The target was an SCP2 domain-containing protein from the TACK group of archaea, possibly just one domain of the full protein. The binding site spanned two helical stretches and the strand and loops around them, and the binder was a 121-residue nanobody.

Target sequence: MCGSMGRVKEEFSKIVEAMNSIEEARKLLQGWDKVLQFEIEGEEPFYLKVEGGEAKLFDGKHEKPDLTFKGPEEVFYKMATGELDPTKAYMMRKYQIVGPLPEAIKFGRVLDAVRKAR

Starting nanobody: QVQLQESGGGLVQAGGSLRLSCAASGRTSSIQIAGWFRQAPGTEREFVAAILREDGTTYYADSVKGRFTISIDKAKNTVYLQMNSLKPEDTAVYYCAAVAEIDDGNNYFYWGQGTQVTVSS

Structure prediction before any mutation:
Amino acid sequence: MCGSMGRVKEEFSKIVEAMNSIEEARKLLQGWDKVLQFEIEGEEPFYLKVEGGEAKLFDGKHEKPDLTFKGPEEVFYKMATGELDPTKAYMMRKYQIVGPLPEAIKFGRVLDAVRKAR
Amino acid sequence: QVQLQESGGGLVQAGGSLRLSCAASGRTSSIQIAGWFRQAPGTEREFVAAILREDGTTYYADSVKGRFTISIDKAKNTVYLQMNSLKPEDTAVYYCAAVAEIDDGNNYFYWGQGTQVTVSS
Repeated sequence: MCGSMGRVKEEFSKIVEAMNSIEEARKLLQGWDKVLQFEIEGEEPFYLKVEGGEAKLFDGKHEKPDLTFKGPEEVFYKMATGELDPTKAYMMRKYQIVGPLPEAIKFGRVLDAVRKAR
Repeated sequence: QVQLQESGGGLVQAGGSLRLSCAASGRTSSIQIAGWFRQAPGTEREFVAAILREDGTTYYADSVKGRFTISIDKAKNTVYLQMNSLKPEDTAVYYCAAVAEIDDGNNYFYWGQGTQVTVSS
């Protein structure tokens, strides 16, 4: 069927559902209105929008993302499934972050809250 | 901008210990992540350890986990690497690294000059 949803976006859709349902993650989303752009080599771009304590996933590129994550499909897939730690991968320069690191660290904490509840 | 200066390298016998220090100066409040890398002759620079300045969370390469400990003293703007149970394969130039945001909103990696660690059998 339609190949427009790559496996990275598919994993992120599961993460977004968990972000909206797990109380510890939802608490971190309160007052954190941000747009996170994903530009993944070999897959169509998508972005995650957090607004009013809710996270949603959208196709394409946003005009003014707060953060942009760039890199290879395999790296993002491994990070989304939990096989590769995002901070370790970043320090090893396996992917790039454009935008303020404190916001990226906040997102990492949200992901940690999701992982702990599962 | 951020400047980094390593110290504490030297010659040590296998099984021994060594503590590296990295003094940070300049815009140290903009540092978000600090860490250590190493490079042996003829190899690529490899990750050793990192610490998040905000909450002290640490990360280690598998090859050093359990033997090396990274820590930070925020008051002194100094990052440490305690290296225990040293092996000849730990022989390398060790580089301090920091990731910091500057006025243009971009994140940059800053590197020290490196300090030699030699582990003899």

Residues are numbered sequentially along each chain, not by an antibody scheme. At the start, the nanobody's Ile33 (CDR1), Val99 and Phe109 (CDR3) covered a hydrophobic patch formed by the target's Tyr90, Met91 and Leu101, while its framework residues Phe37 and Phe47 also met Met91. The binder's Glu54 and Asp55 formed salt bridges with target Arg109, and its Asp62 formed one with target Lys88.

Each variant was built on the best design so far, called the working design, and compared with it. Every structure here, like every gain, loss or lack of change, was computed rather than measured.

N106I, in CDR3, was predicted to be tolerated, with no real gain, so the working design stayed as it was. Neither asparagine nor isoleucine kept up a contact with the target, which suggests that the added hydrophobic surface had nothing to bury itself against.

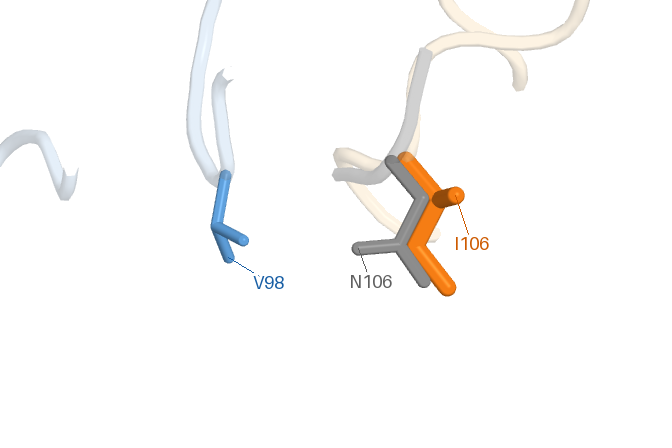
N106I, with the old side chain in gray, the new one in orange and the target's Val98 in blue. Each close-up shows one of several predicted models, with close polar atoms joined by dashes; the description keeps to bonds found in a majority of the models.

F109V was expected to hurt badly and was dropped. The binder's Phe109 had rested against target Tyr90, Met91 and Arg93, whereas valine made no lasting contact. In the framework, Phe37 gained target Met92, but Phe47 lost Met91 and Tyr60 lost its backbone hydrogen bond to target Lys88. Valine was probably too short to fill the space the ring had left.

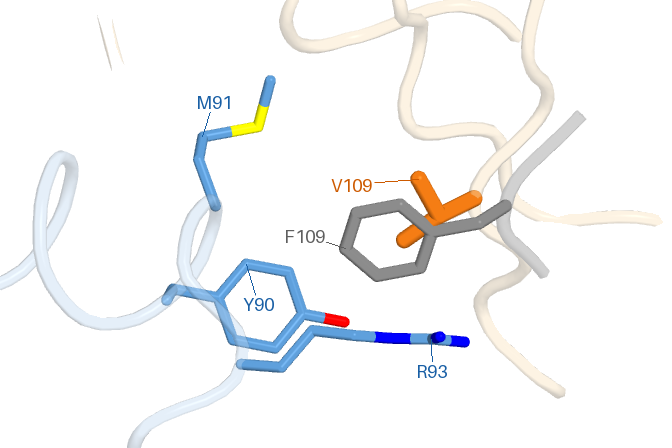
F109V beside the target's Tyr90, Met91 and Arg93.

The pair I33V+N107S was predicted to be very damaging. Of the isoleucine's target partners, Tyr90, Met91 and Leu101, valine kept only Met91. In CDR3, Asn107 had hydrogen-bonded to the backbone of target Gly99 and leaned on Leu101, but serine merely grazed them. Both shorter side chains gave up contacts, so either could have been responsible.

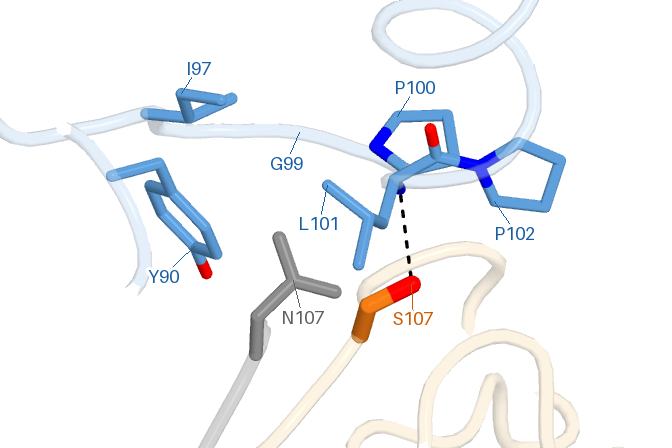
N107S with target residues including Tyr90, Gly99 and Leu101.

D55N+N107K was expected to hurt and was set aside. Removing the charge from Asp55 in CDR2 ended its salt bridge with target Arg109. The new Lys107 still bonded to the target's Gly99 backbone and lay against Ile97 and Leu101, although binder Val99 lost its own contact with Leu101. The missing charge pair and the disturbed packing were both plausible costs.

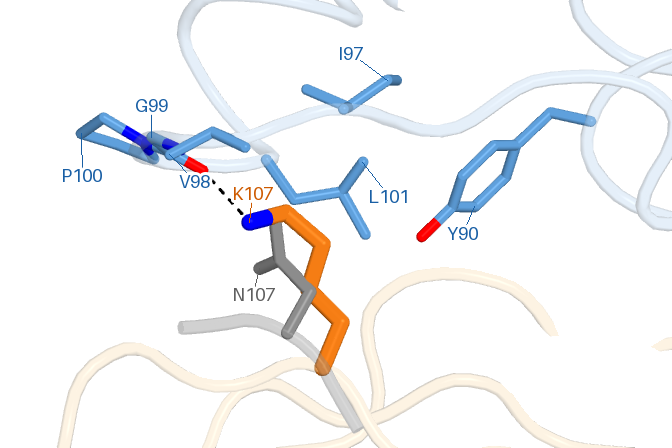
N107K with the target's Tyr90 and the stretch from Ile97 to Leu101.

G105L, in CDR3, was predicted to be advantageous and entered the working design. Glycine had only brushed target Gly99 and Pro100. Leucine settled against target Val98, and its backbone formed a hydrogen bond with the backbone of Gly99. Besides adding a nonpolar contact, replacing a flexible glycine may have steadied the loop in a shape suited to that bond.

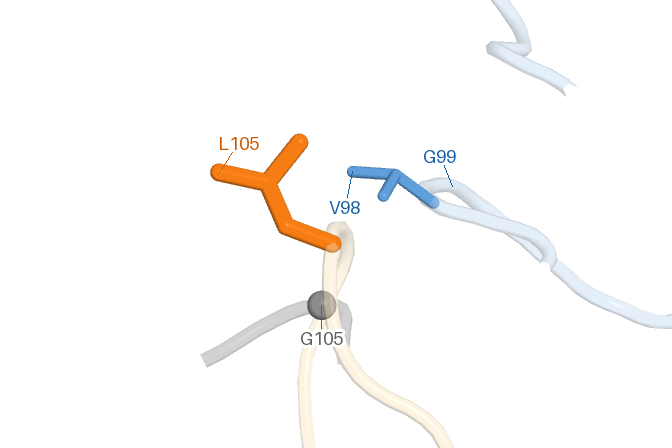
G105L next to the target's Val98 and Gly99.

In CDR2, L52R was predicted to do severe damage. Arginine preserved the leucine's contact with target Ile105 and added a salt bridge to Asp112. However, binder Ile33 came away from target Tyr90 and Leu101, and binder Leu105 from target Val98. The new charge pair apparently could not repay the hydrophobic packing lost elsewhere, and Leu52 stayed.

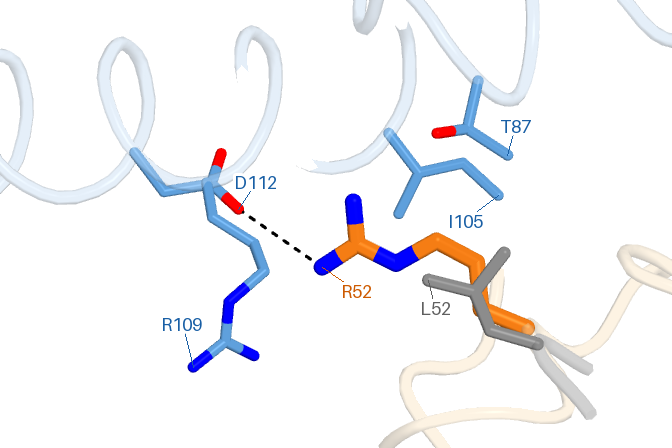
L52R among the target's Thr87, Ile105, Arg109 and Asp112.

Together, A50E+E101Y were expected to hurt a great deal. Ala50 in CDR2 had lightly touched target Met91; glutamate reached Thr87 but brought its negative charge close to the target's Asp85. In CDR3, Tyr101 added target Pro102 to the existing Pro100 contact. Other contacts slipped, including that of binder Phe47 with target Met91. Charge repulsion was a reasonable suspect, though neither mutation was tested alone.

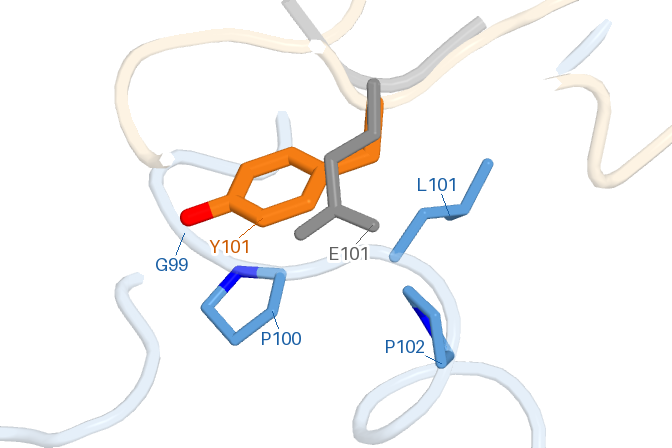
E101Y with the target's Gly99, Pro100, Leu101 and Pro102.

F109W was predicted to be tolerated but offered no clear benefit, so phenylalanine remained. Tryptophan engaged the same target residues, Tyr90, Met91 and Arg93. Binder Asp62 regained a salt bridge to target Lys88 that the working design had lacked, while binder Leu105 lost target Val98. A larger aromatic ring seemed able to do the same job.

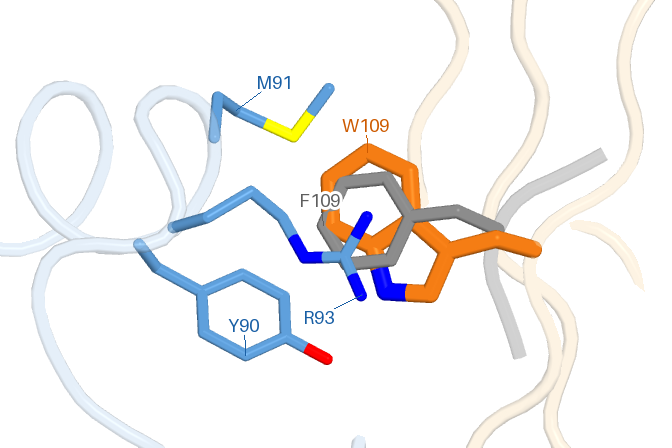
F109W and the target's Tyr90, Met91 and Arg93.

At the same position, F109L was predicted to be highly damaging. Leucine held on to target Arg93 alone, and other contacts failed too, including the hydrogen bond from binder Asn107 to target Gly99. Read alongside valine and tryptophan, this suggested that being hydrophobic was not enough: the position needed the reach and broad face of an aromatic ring.

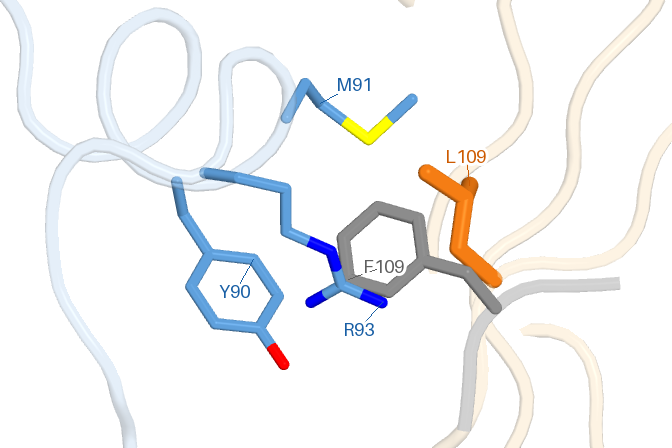
F109L shown with target Tyr90, Met91 and Arg93.

The CDR3 variant E101W+N107M was expected to hurt severely. Tryptophan spread from target Pro100 onto Gly99 and Pro102, and methionine lay against Tyr90, Ile97 and Leu101. Yet the target's Gly99 backbone lost its hydrogen bonds from both binder positions 105 and 107, and binder Leu105 and Phe109 parted from target Val98 and Tyr90, respectively. More nonpolar contact at the mutated positions did not appear to make up for those losses.

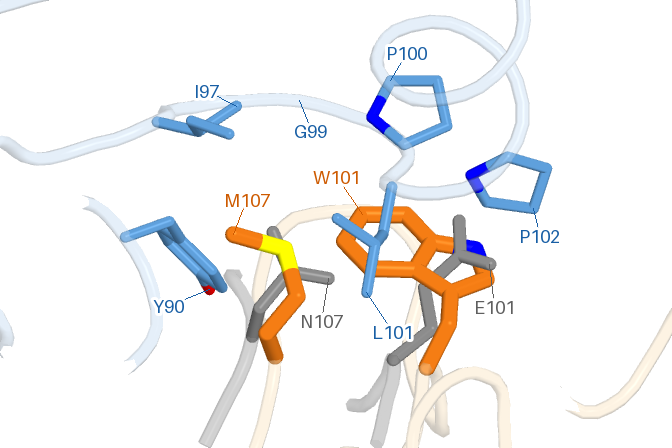
E101W+N107M with target residues including Tyr90, Ile97, Gly99 and Pro102.

In CDR1, Q32V+I33K was predicted to be strongly damaging. Gln32 had contacted target Leu101 and Pro102, and Ile33 had sat on the hydrophobic patch. The variant could not be placed on the target with confidence, so its new contacts were unknown. Burying a charged lysine in that patch would be costly, but this is an inference, and the valine may have contributed.

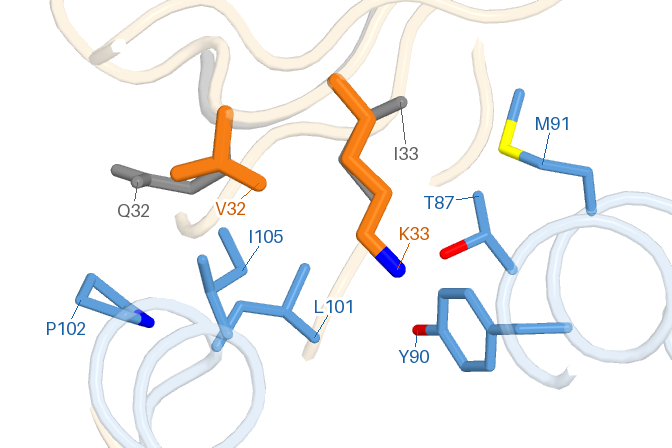
Q32V+I33K with target residues including Tyr90, Met91, Leu101 and Pro102.

Y59F+E101Q was expected to help, and both mutations were carried forward. In CDR2, phenylalanine gave up the tyrosine's hydrogen bond to target Thr87 but stayed against Asp85 and Thr87 and added Lys88. Gln101 touched target Pro102 as well as Pro100, and binder Asn107 gained a hydrogen bond to the backbone of target Leu101. A neutral amide may suit this uncharged, proline-rich stretch better than glutamate, although the credit could not be divided.

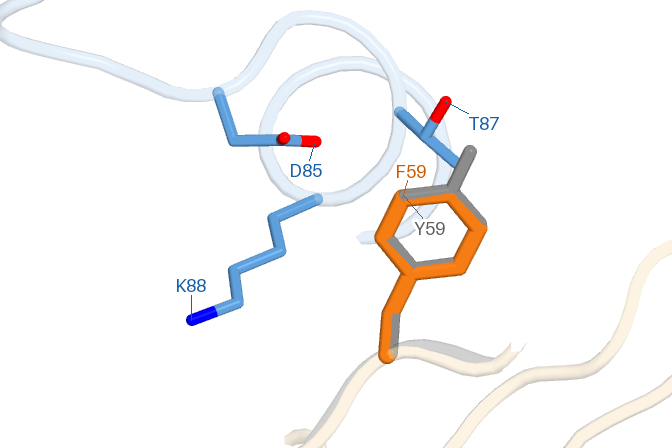
Y59F beside the target's Asp85, Thr87 and Lys88.

N107D was predicted to be very damaging, despite hardly changing the side chain's shape. Asparagine had bonded to the backbone of target Gly99 and Leu101; aspartate instead contacted Tyr90 and hydrogen-bonded to it. Binder Gln101 also shifted, leaving target Pro102 for Gly99 and Leu101. An amide can both donate and accept hydrogen bonds, whereas a carboxylate only accepts them, which probably made aspartate a poor partner for this backbone.

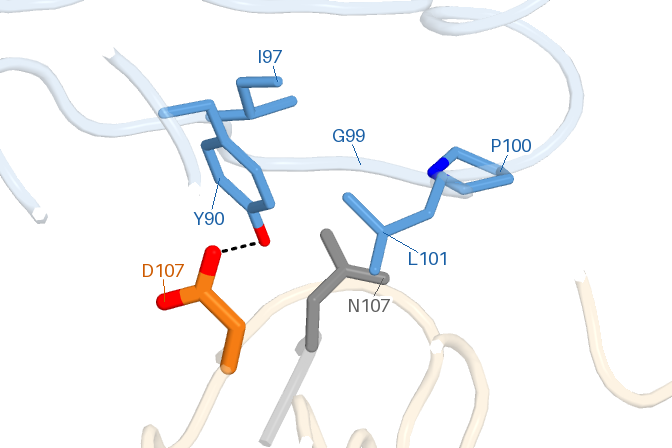
N107D with target residues including Tyr90, Gly99 and Leu101.

The combination E54D+Y108Q was predicted to be advantageous and became the working design. In CDR2, shortening Glu54 to aspartate removed its salt bridge with target Arg109 and left only a faint touch on Ile105. Position 108 in CDR3 had no stable target contact as either tyrosine or glutamine. The contacts did not explain this gain.

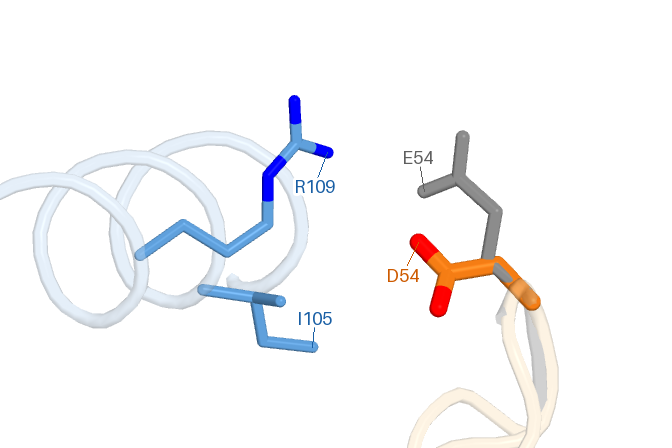
E54D near the target's Ile105 and Arg109.

R53W+F59Y was expected neither to help nor to hurt, and it was not adopted. Neither arginine nor tryptophan at CDR2 position 53 engaged the target steadily, and the restored Tyr59 met target Asp85, Thr87 and Lys88 just as phenylalanine had. Either ring therefore seemed acceptable, hinting that the earlier gain may have owed more to Gln101, though this pair could not prove it.

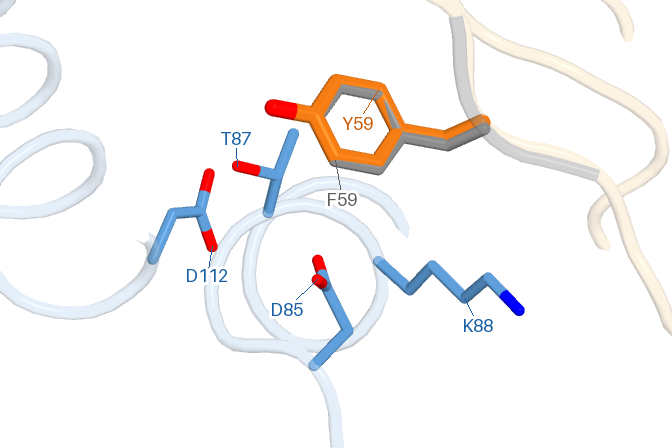
F59Y with the target's Asp85, Thr87, Lys88 and Asp112.

Heavy damage was predicted for L52V+V99W. Val52 still reached target Ile105, but Trp99 kept only Tyr90 and Met91, losing Leu101. Binder Asn107 switched its hydrogen bond from the backbone of target Leu101 to that of Ile97, and binder Phe59 lost target Lys88. The bulky tryptophan may have reseated the nanobody on the patch, although a cost from Val52 could not be excluded.

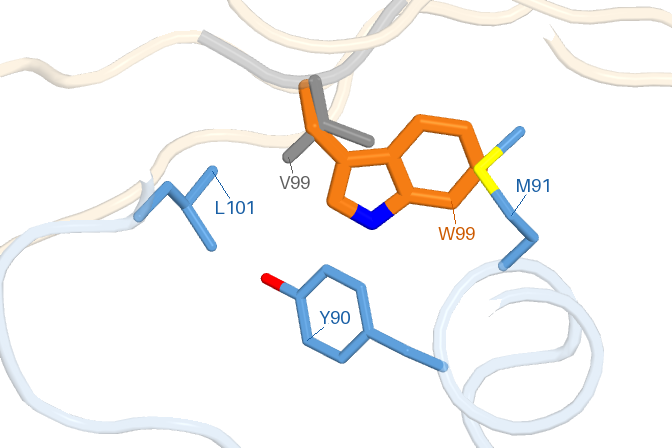
V99W against the target's Tyr90, Met91 and Leu101.

D104S, in CDR3, was predicted to be tolerated and left the working design unchanged. Aspartate and serine both just skimmed target Gly99 and Pro100, so the negative charge here seemed to matter little.

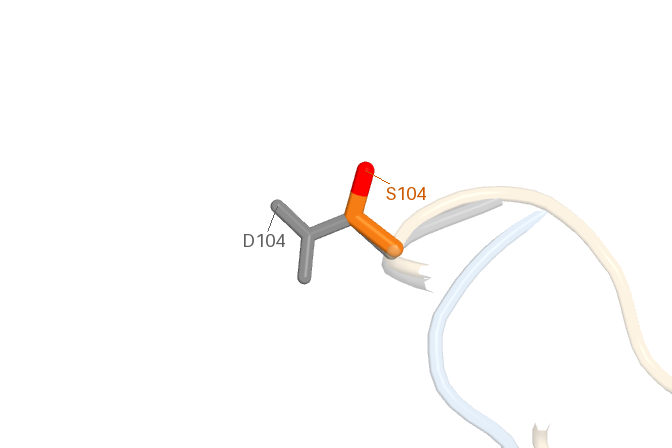
D104S, with no target residue close enough to be drawn.

The best design overall carried G105L+Y59F+E101Q+E54D+Y108Q and was predicted to be a large improvement on the starting nanobody, with a confidently modelled interface.

Final nanobody: QVQLQESGGGLVQAGGSLRLSCAASGRTSSIQIAGWFRQAPGTEREFVAAILRDDGTTFYADSVKGRFTISIDKAKNTVYLQMNSLKPEDTAVYYCAAVAQIDDLNNQFYWGQGTQVTVSS

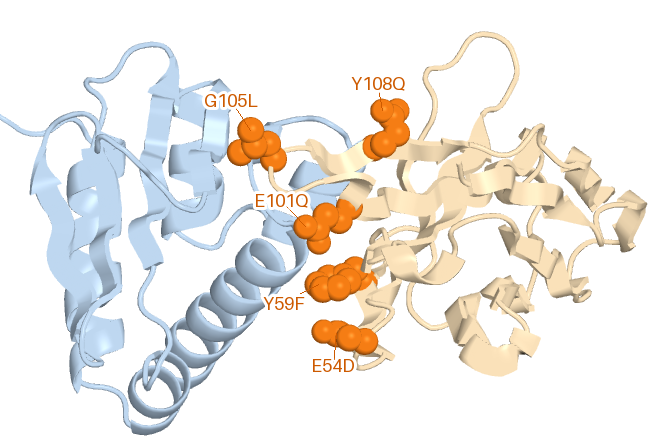
The final complex, with the target in pale blue, the binder in pale orange and the side chains that differ from the start as orange spheres.

For this target, the predictions favored a closely fitted hydrophobic cover over Tyr90, Met91 and Leu101. On the binder, that meant isoleucine at 33, a compact valine at 99 and, most clearly, an aromatic ring at 109, where phenylalanine and tryptophan both served. Framework Phe37 and Phe47 completed the cover around target Met91 but were never varied. Toward the edges, the favored design had Leu52 against target Ile105, and either phenylalanine or tyrosine at binder position 59 could lie along target Asp85, Thr87 and Lys88.

The predictions also favored hydrogen bonds from CDR3 to the target's backbone between Gly99 and Leu101. The binder's Asn107 supplied these through its neutral amide, Leu105 added a backbone bond while covering target Val98, and Gln101 lay over the two target prolines. Binder positions 53, 104 and 106 appeared permissive in the few substitutions tried, and the salt bridge from position 54 was dispensable.

The clearest things to avoid in the binder were valine or leucine at 109, aspartate at 107 and arginine at 52. Paired mutations also cast doubt on a smaller or charged residue at 33, an acid at 50, bulk at 99, other replacements for Asn107 and the loss of Asp55. New salt bridges and larger side chains were not favored when they came at the expense of the central packing or the backbone hydrogen bonds.